# Nanobody design against a Mesorhizobium DUF982 protein

The target was a DUF982 domain-containing protein from an unclassified Mesorhizobium.

Target sequence: MSGFHSFSAPVAILWSRGTAHIGDVERALEEMQSWVRDKGLSPAIEAAYPICYGAIADTPSSTVEEARAAFIEAAKEAKVYREG

Starting nanobody sequence: DVQLQASGGGSVQAGGSLRLSCVASQNVSDFFILGWYRQVPGSQRERVALIFIDYIEYAGSVEGRFTISRDNAKNSIYLQMNNLKPEDSAVYYCRAAGVREYWGQGTQVTVSS

In silico complex, binder last:
């Protein structure tokens, strides 16, 4: 059993020559950190990161699905979001 | 509830240096965004320096002159400001953001030509 905070459905994002499927909040946080290292901190990542982090906190301030929605918005701003 | 106490401001001649400090009432390691911002009357607060986890970013106008750092053992965030210019005069605010966001009360920096 992984212990990850799994999304109800994975989020598809573009990688170099393919599609990555991000299935949990912990992976979404790692992906956003990677985008920041590549492109800097953006408004959508700045808004999404606290929501995602809050979903995995010991006393959650957000839900896993709120984190998923926020991650999608960050992926759209980064122009890597794939529909479906 | 988290309190941020900013200090280290003052008056200095152009070309001088100041070191701003911001002491948090809780561990700064609990925050993933740490930053310094500044504001002159009548303008919006602008970001000067930022730490996001292990990523550091500066406003172009201060790059090469200012250095943001943190000391987790002292629950402190610093801004080392070198080669100060009159344009750097402002109230400087520290910020710490995790699940919630907190701001310091501000410290005035005045640079005379």
């Amino acid at each position: 059993m992984s212990g990850f905070h799994s999304f109800s459905a994975p989020v598809a994002i573009l990688w170099s020559r393919g599609t990555a499927h991000i299935g949990d909040v912990e992976r979404a946080l790692e992906e956003m950190q990677s985008w920041v290292r590549d492109k800097g901190l953006s408004p959508a990542i700045e808004a999404a990161y606290p929501i995602c982090y809050g979903a995995i906190a010991d006393t959650p301030s957000s839900t896993v699905e709120e984190a998923r929605a926020a991650f999608i918005e960050a992926a759209k701003e980064a122009k890597v979001y794939r529909e479906g | 509830d988290v309190q941020l106490q900013a200090s280290g401001g003052g008056s200095v001649q152009a070309g001088g240096s100041l070191r701003l400090s911001c002491v948090a009432s809780q561990n700064v390691s609990d925050f993933f965004i740490l930053g310094w911002y500044r504001q002159v009357p009548g303008s919006q607060r602008e970001r000067v320096a930022l730490i996001f986890i292990d990523y550091i970013e500066y406003a172009g106008s201060v790059e090469g002159r200012f250095t943001i750092s943190r000391d987790n053992a002292k629950n402190s965030i610093y801004l080392q400001m070198n080669n100060l210019k009159p344009e750097d005069s402002a109230v400087y605010y520290c910020r710490a953001a995790g699940v919630r966001e907190y701001w310091g009360q501000g410290t005035q920096v005045t640079v005379s030509s």

The site was largely helical, comprising target Q33, V36, I45, E46, Y49, P50, Y53 and I56, with G40, L41 and A57 in loops. In the starting binder, CDR1 residues F32 and I33 lay against the stretch from target E46 to Y53. CDR2 residues L50, F52, I53 and Y55 covered target Q33, V36, G40, L41 and Y49, while framework R47 and CDR3 R95 formed salt bridges with target E46.

Residues are numbered sequentially along each chain, without an antibody numbering scheme. All structures and binding effects described here were computed, and none was measured.

Trial 1. G98L and V99E changed the binder's CDR3, where G98 had only grazed target P50 and V99 had brushed target P50, Y53, G54 and S61. The variant ranked lower than the starting design and was dropped. Both new side chains rested on target Y53, but binder F52 lost contact with target Q33. Replacing a flexible glycine or putting a charge beside an aromatic ring may have been costly, though the two effects could not be separated.

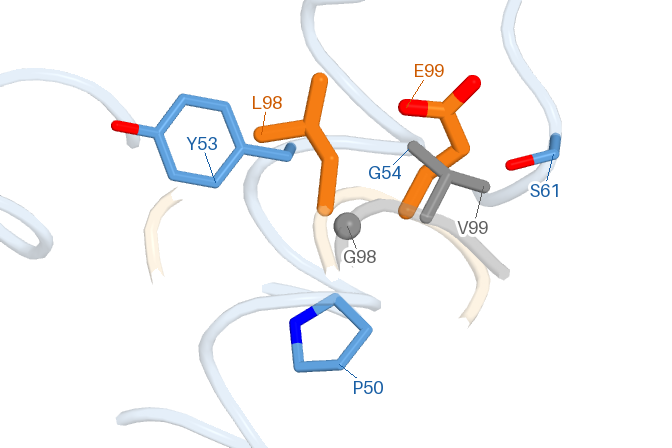
G98L and V99E near target P50, Y53, G54 and S61, with old side chains in gray, new ones in orange and target residues in blue. These views use one predicted model apiece and draw its polar contacts as dashes; the discussion ignores those that don't recur across predictions.

Trial 2. I33Q and I53Y replaced a CDR1 isoleucine that touched target E46 and a CDR2 isoleucine that touched target Q33 and Y49. The modelled interface improved, and both mutations were carried forward. Binder Q33 hydrogen-bonded to target E46, while binder Y53 kept the old packing and added a hydrogen bond to target Y53. Together these polar pairings apparently outweighed the loss of binder R95's salt bridge to target E46 and binder F52's contact with target Q33.

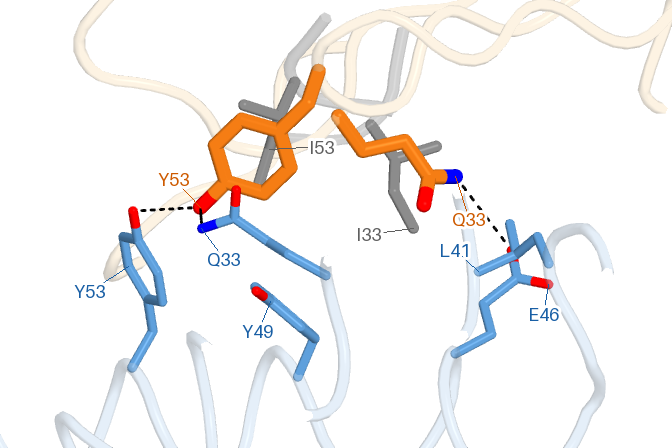
I53Y and I33Q with target Q33, L41, E46, Y49 and Y53.

Trial 3. F32Y added a hydroxyl to the CDR1 ring lying against target Y49, P50 and Y53. This ranked higher than the best design so far and was kept. Binder Y32 stayed on the target tyrosines but left P50, and binder Q33 lost its hydrogen bond to target E46. The contacts did not explain the gain, although a more polar ring might suit a partly exposed position.

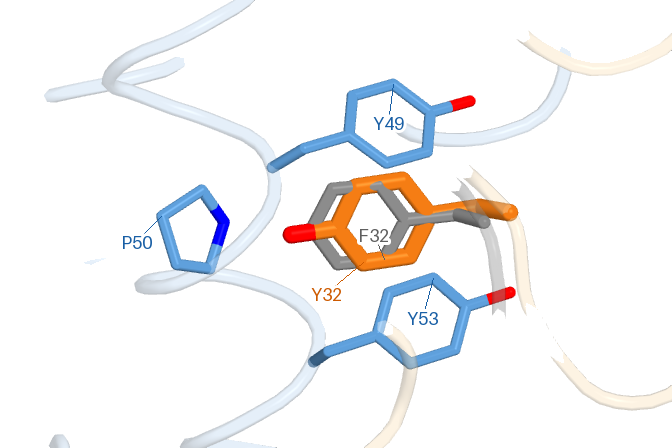
F32Y beside target Y49, P50 and Y53.

Trial 4. L50I altered a CDR2 residue packed against target L41, and V99F a CDR3 residue that by then rested on target A57. The modelled interaction got stronger, making this the best design so far. Binder I50 only skimmed target L41, whereas F99 spread across target Y53, I56 and A57. The ring's wider hydrophobic coverage was the likelier source of the gain, but neither mutation was made alone.

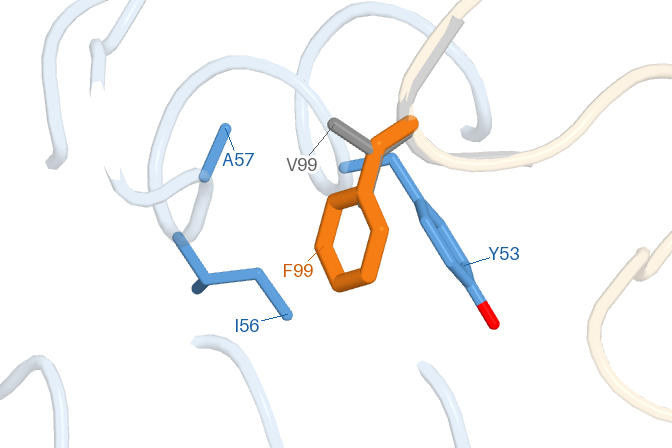
V99F with target Y53, I56 and A57.

Trial 5. Y55L put leucine in place of the CDR2 tyrosine covering target V36, G40 and L41. The modelled interface deteriorated, so the tyrosine stayed. Binder L55 held target G40 and L41 but missed V36, and binder Y32 regained target P50. A long, flat ring probably spanned this junction of helix and loop better than a shorter, branched side chain.

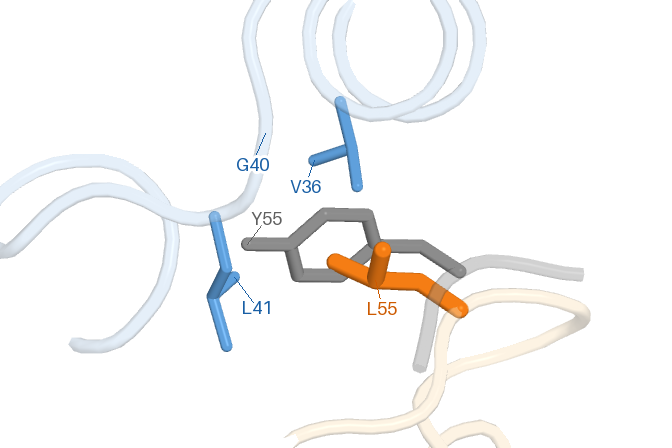
Y55L beside target V36, G40 and L41.

Trial 6. Y53D and Y55L replaced two CDR2 tyrosines. Binder Y53 had packed against target Q33 and Y49 and hydrogen-bonded to target Y53, while Y55 had covered target V36, G40 and L41. The pair was expected to hurt binding and was discarded. Binder D53 touched and hydrogen-bonded to target Y49 but reached neither Q33 nor Y53. L55 kept the tyrosine's partners this time, and binder Y32 and F52 gained target P50 and E46, respectively. The added contacts seemingly could not replace the lost aromatic surface.

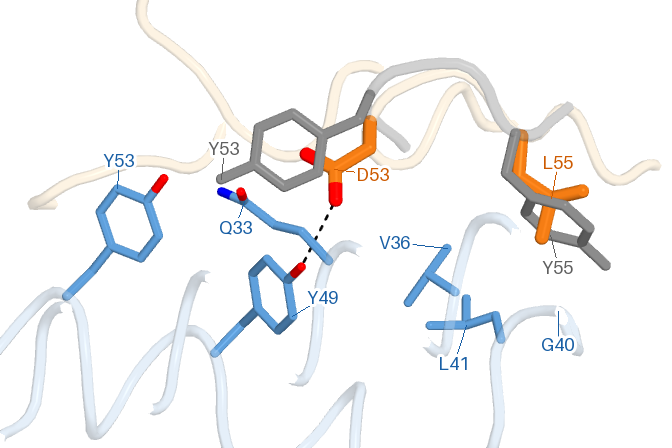
Y55L and Y53D with target Q33, V36, G40, L41, Y49 and Y53.

Trial 7. I50W enlarged a CDR2 residue in marginal contact with target L41, and F99V removed the CDR3 ring from target Y53, I56 and A57. The result ranked far lower than the best design so far. Binder W50 still only grazed target L41, and V99 retained just target A57. Lost packing at position 99 probably contributed, and the tryptophan added bulk without a new partner.

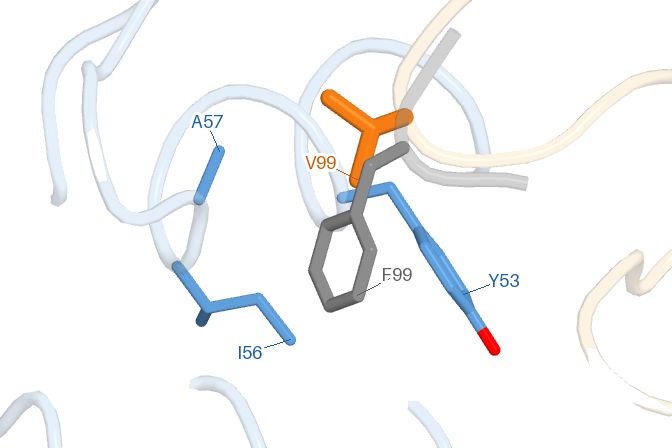
F99V beside target Y53, I56 and A57.

Trial 8. Y32I and Y55Q replaced the binder rings lying on target Y49 and Y53 and on target V36, G40 and L41, respectively. The modelled interaction got much weaker. The variant could not be placed reliably on the target, so its contacts were unknown. Removing aromatic packing from both CDR1 and CDR2 may have left too little to seat it.

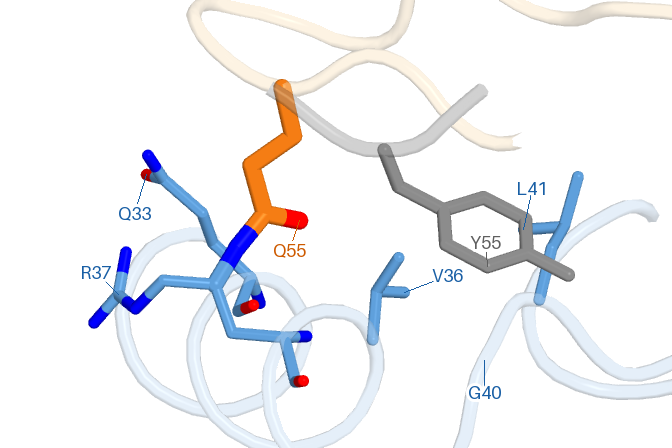
Y55Q with target Q33, V36, R37, G40 and L41.

Trial 9. F99R introduced a positive charge where the binder's phenylalanine had covered target Y53, I56 and A57. This mutation was expected to hurt, and F99 was retained. The arginine formed a salt bridge with target D58 but gave up the ring's packing. An exposed ion pair competes with water, so it was probably worth less than covering the hydrophobic patch.

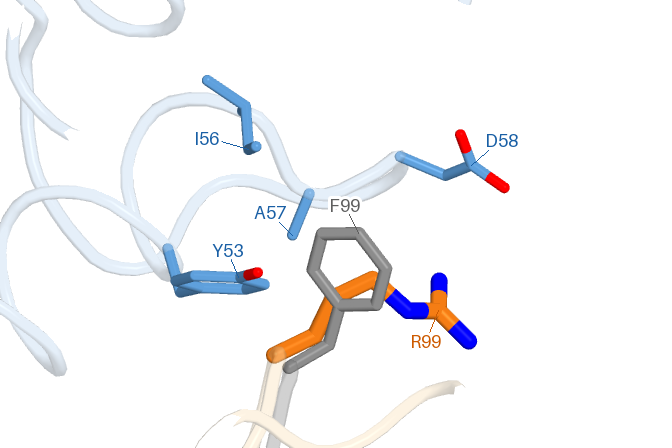
F99R with target Y53, I56, A57 and D58.

Trial 10. Y32L and F52L substituted leucines for binder Y32, which touched target Y49 and Y53, and F52, which touched target V36, L41 and Y49. The modelled interface deteriorated sharply, and no dependable binding arrangement emerged. Both rings had leaned on target Y49, suggesting that hydrophobicity without their size and flat shape was insufficient there.

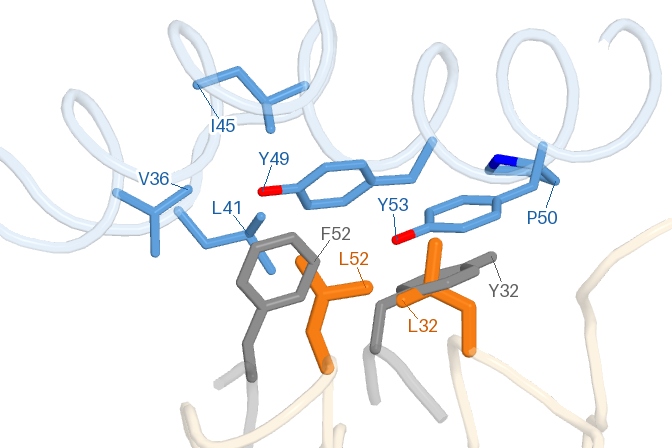
F52L and Y32L among target V36, L41, I45, Y49, P50 and Y53.

Trial 11. G98I gave a branched side chain to the CDR3 glycine that lightly touched target Y53. It ranked far below the best design so far. Binder I98 packed against target Y53, so the contacts did not account for the drop. Glycine may have allowed a loop shape that bulky residues strain, which would also fit the result with G98L in trial 1.

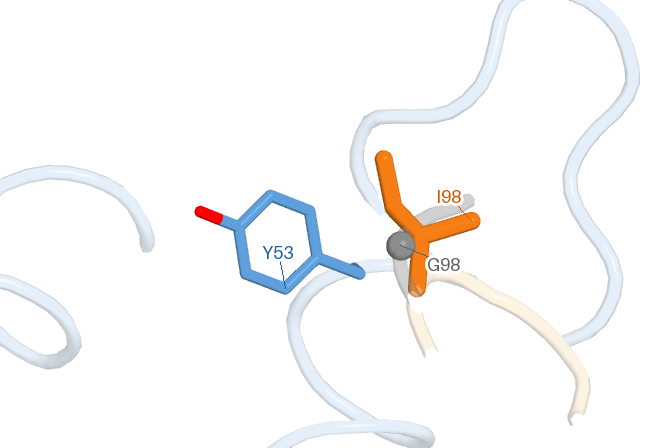
G98I beside target Y53.

Trial 12. F52R placed a charge at the binder position facing target V36, L41 and Y49, and F99Y added a hydroxyl to the ring on target Y53, I56 and A57. Together they were expected to hurt binding greatly. The binder's placement was too uncertain to assign contacts. Arginine on a hydrophobic surface seemed the more disruptive change, but the hydroxyl could have contributed.

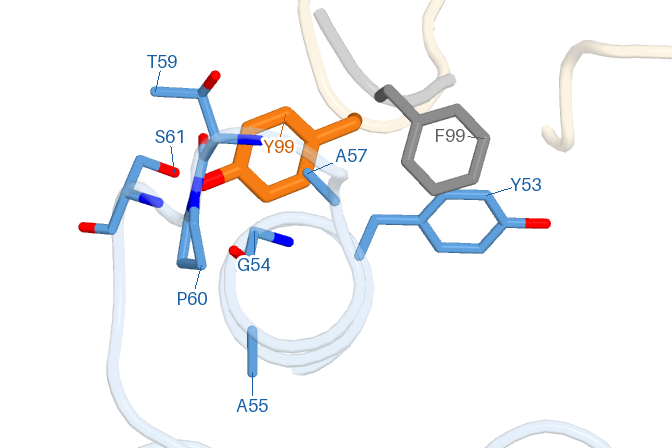
F99Y, with the variant laid onto the earlier design's pose, near target Y53, G54, A55, A57, T59, P60 and S61.

Trial 13. F99W enlarged the CDR3 ring that lay across target Y53, I56 and A57. The modelled interaction got weaker, and the mutation was not kept. Binder W99 touched target Y53 and A57 but lost I56. Fit therefore appeared to matter more than size, with the broader indole settling less well into the patch.

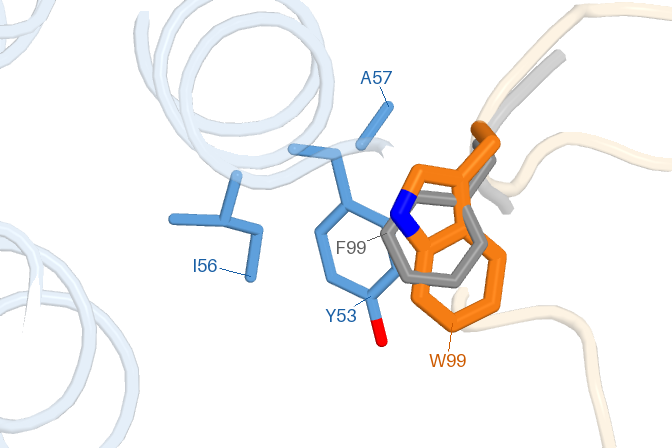
F99W with target Y53, I56 and A57.

Trial 14. Y32L changed the binder tyrosine on target Y49 and Y53, and Y55D the one on target V36, G40 and L41. The variant ranked much lower, with no trustworthy model of the complex. As in trial 8, both rings were gone. Aspartate may also have paid a penalty for shedding water beside nonpolar residues, though its share was not isolated.

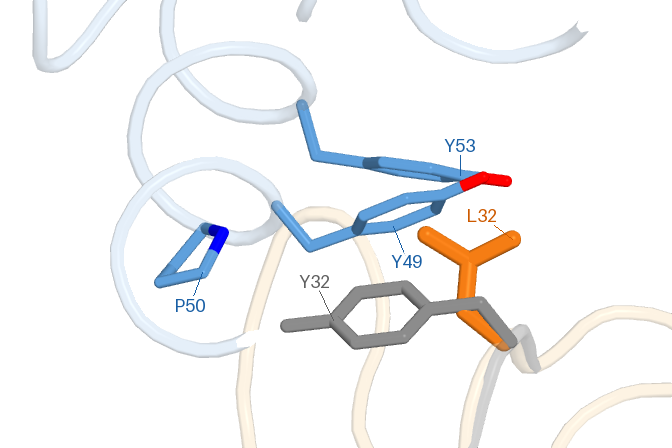
Y32L, with the variant laid onto the earlier design's pose, beside target Y49, P50 and Y53.

Trial 15. Y32F and Y53I restored two starting residues. Binder Y32 had rested on target Y49 and Y53, and binder Y53 on target Q33 and Y49, with a hydrogen bond to target Y53. With both reverted, the modelled interface deteriorated. The packing survived, binder F32 added target P50, and binder F52 added target I45 and E46, but the hydrogen bond disappeared. That loss may have mattered, along with the preference for tyrosine at position 32 seen in trial 3.

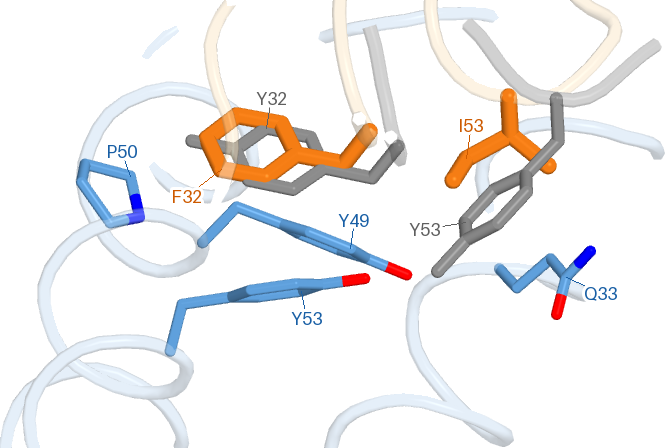
Y32F and Y53I with target Q33, Y49, P50 and Y53.

Trial 16. D54S altered a CDR2 residue with no lasting target contact, while F99V shortened the side chain on target Y53, I56 and A57. The pair ranked lower than the best design so far. Binder S54 found no steady partner either, and V99 again held only target A57, making lost CDR3 packing the likely cause. The steeper fall in trial 7, which shared F99V, suggested that I50W had carried its own cost.

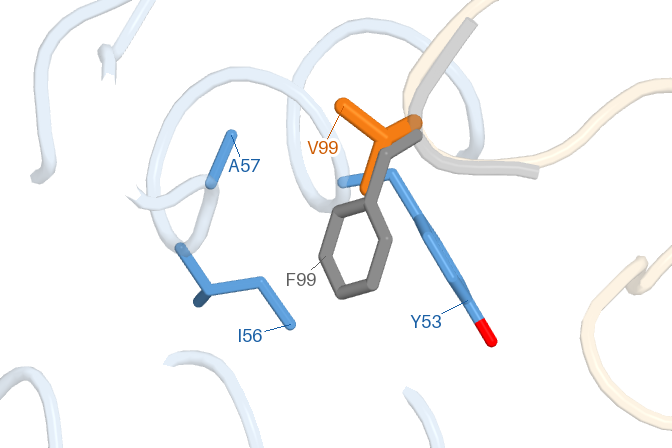
F99V near target Y53, I56 and A57.

Trial 17. F52I and F99L put aliphatic side chains in place of the binder rings on target V36, L41 and Y49 and on target Y53, I56 and A57, respectively. The modelled interaction became far weaker, and the binder's position was left unresolved. Both replacements were hydrophobic, so reduced reach or the loss of flat ring faces was a plausible cause, without either position being singled out.

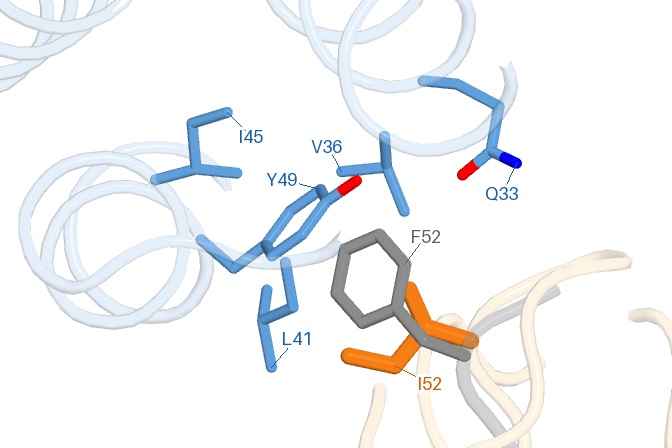
F52I among target Q33, V36, L41, I45 and Y49.

The best design overall came from trial 4. It carried F32Y, I33Q, L50I, I53Y and V99F, ranked far higher than the start, and had a confidently predicted interface.

Final sequence: DVQLQASGGGSVQAGGSLRLSCVASQNVSDFYQLGWYRQVPGSQRERVAIIFYDYIEYAGSVEGRFTISRDNAKNSIYLQMNNLKPEDSAVYYCRAAGFREYWGQGTQVTVSS

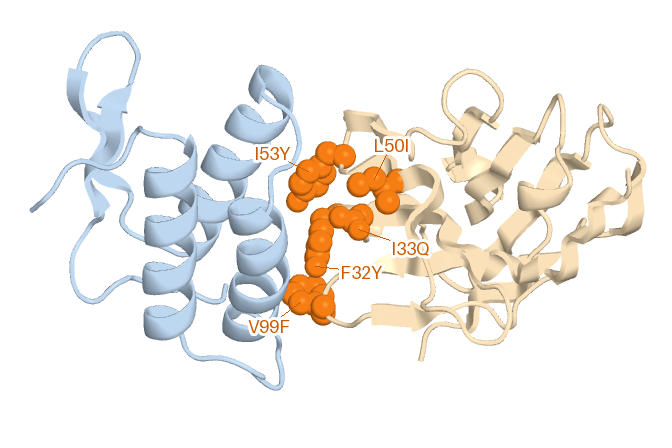
The whole final complex, with the target in pale blue, the binder in pale orange and side chains that differ from the start as orange spheres.

Against this target, the predictions favored aromatic side chains from all three CDRs, gathered around target Y49 and Y53 and the neighboring hydrophobic surface. Tyrosine was preferred at binder position 32, against those target tyrosines. In CDR2, the favored set was F52 on target V36, L41 and Y49, Y55 on target V36, G40 and L41, and Y53 packing against target Q33 and Y49 while hydrogen-bonding to target Y53. At binder position 99, phenylalanine fitted target Y53, I56 and A57 best. Framework R47 kept its salt bridge with target E46, although it was never varied.

The predictions also favored keeping glycine at binder position 98, and avoiding leucine at 55, arginine or tryptophan at 99, and probably tryptophan at 50. Every variant that replaced two interface rings with nonaromatic side chains ranked lower, usually far lower, though such pairs left individual contributions uncertain. New hydrogen bonds or salt bridges were not predicted to pay off when they came at the expense of aromatic packing.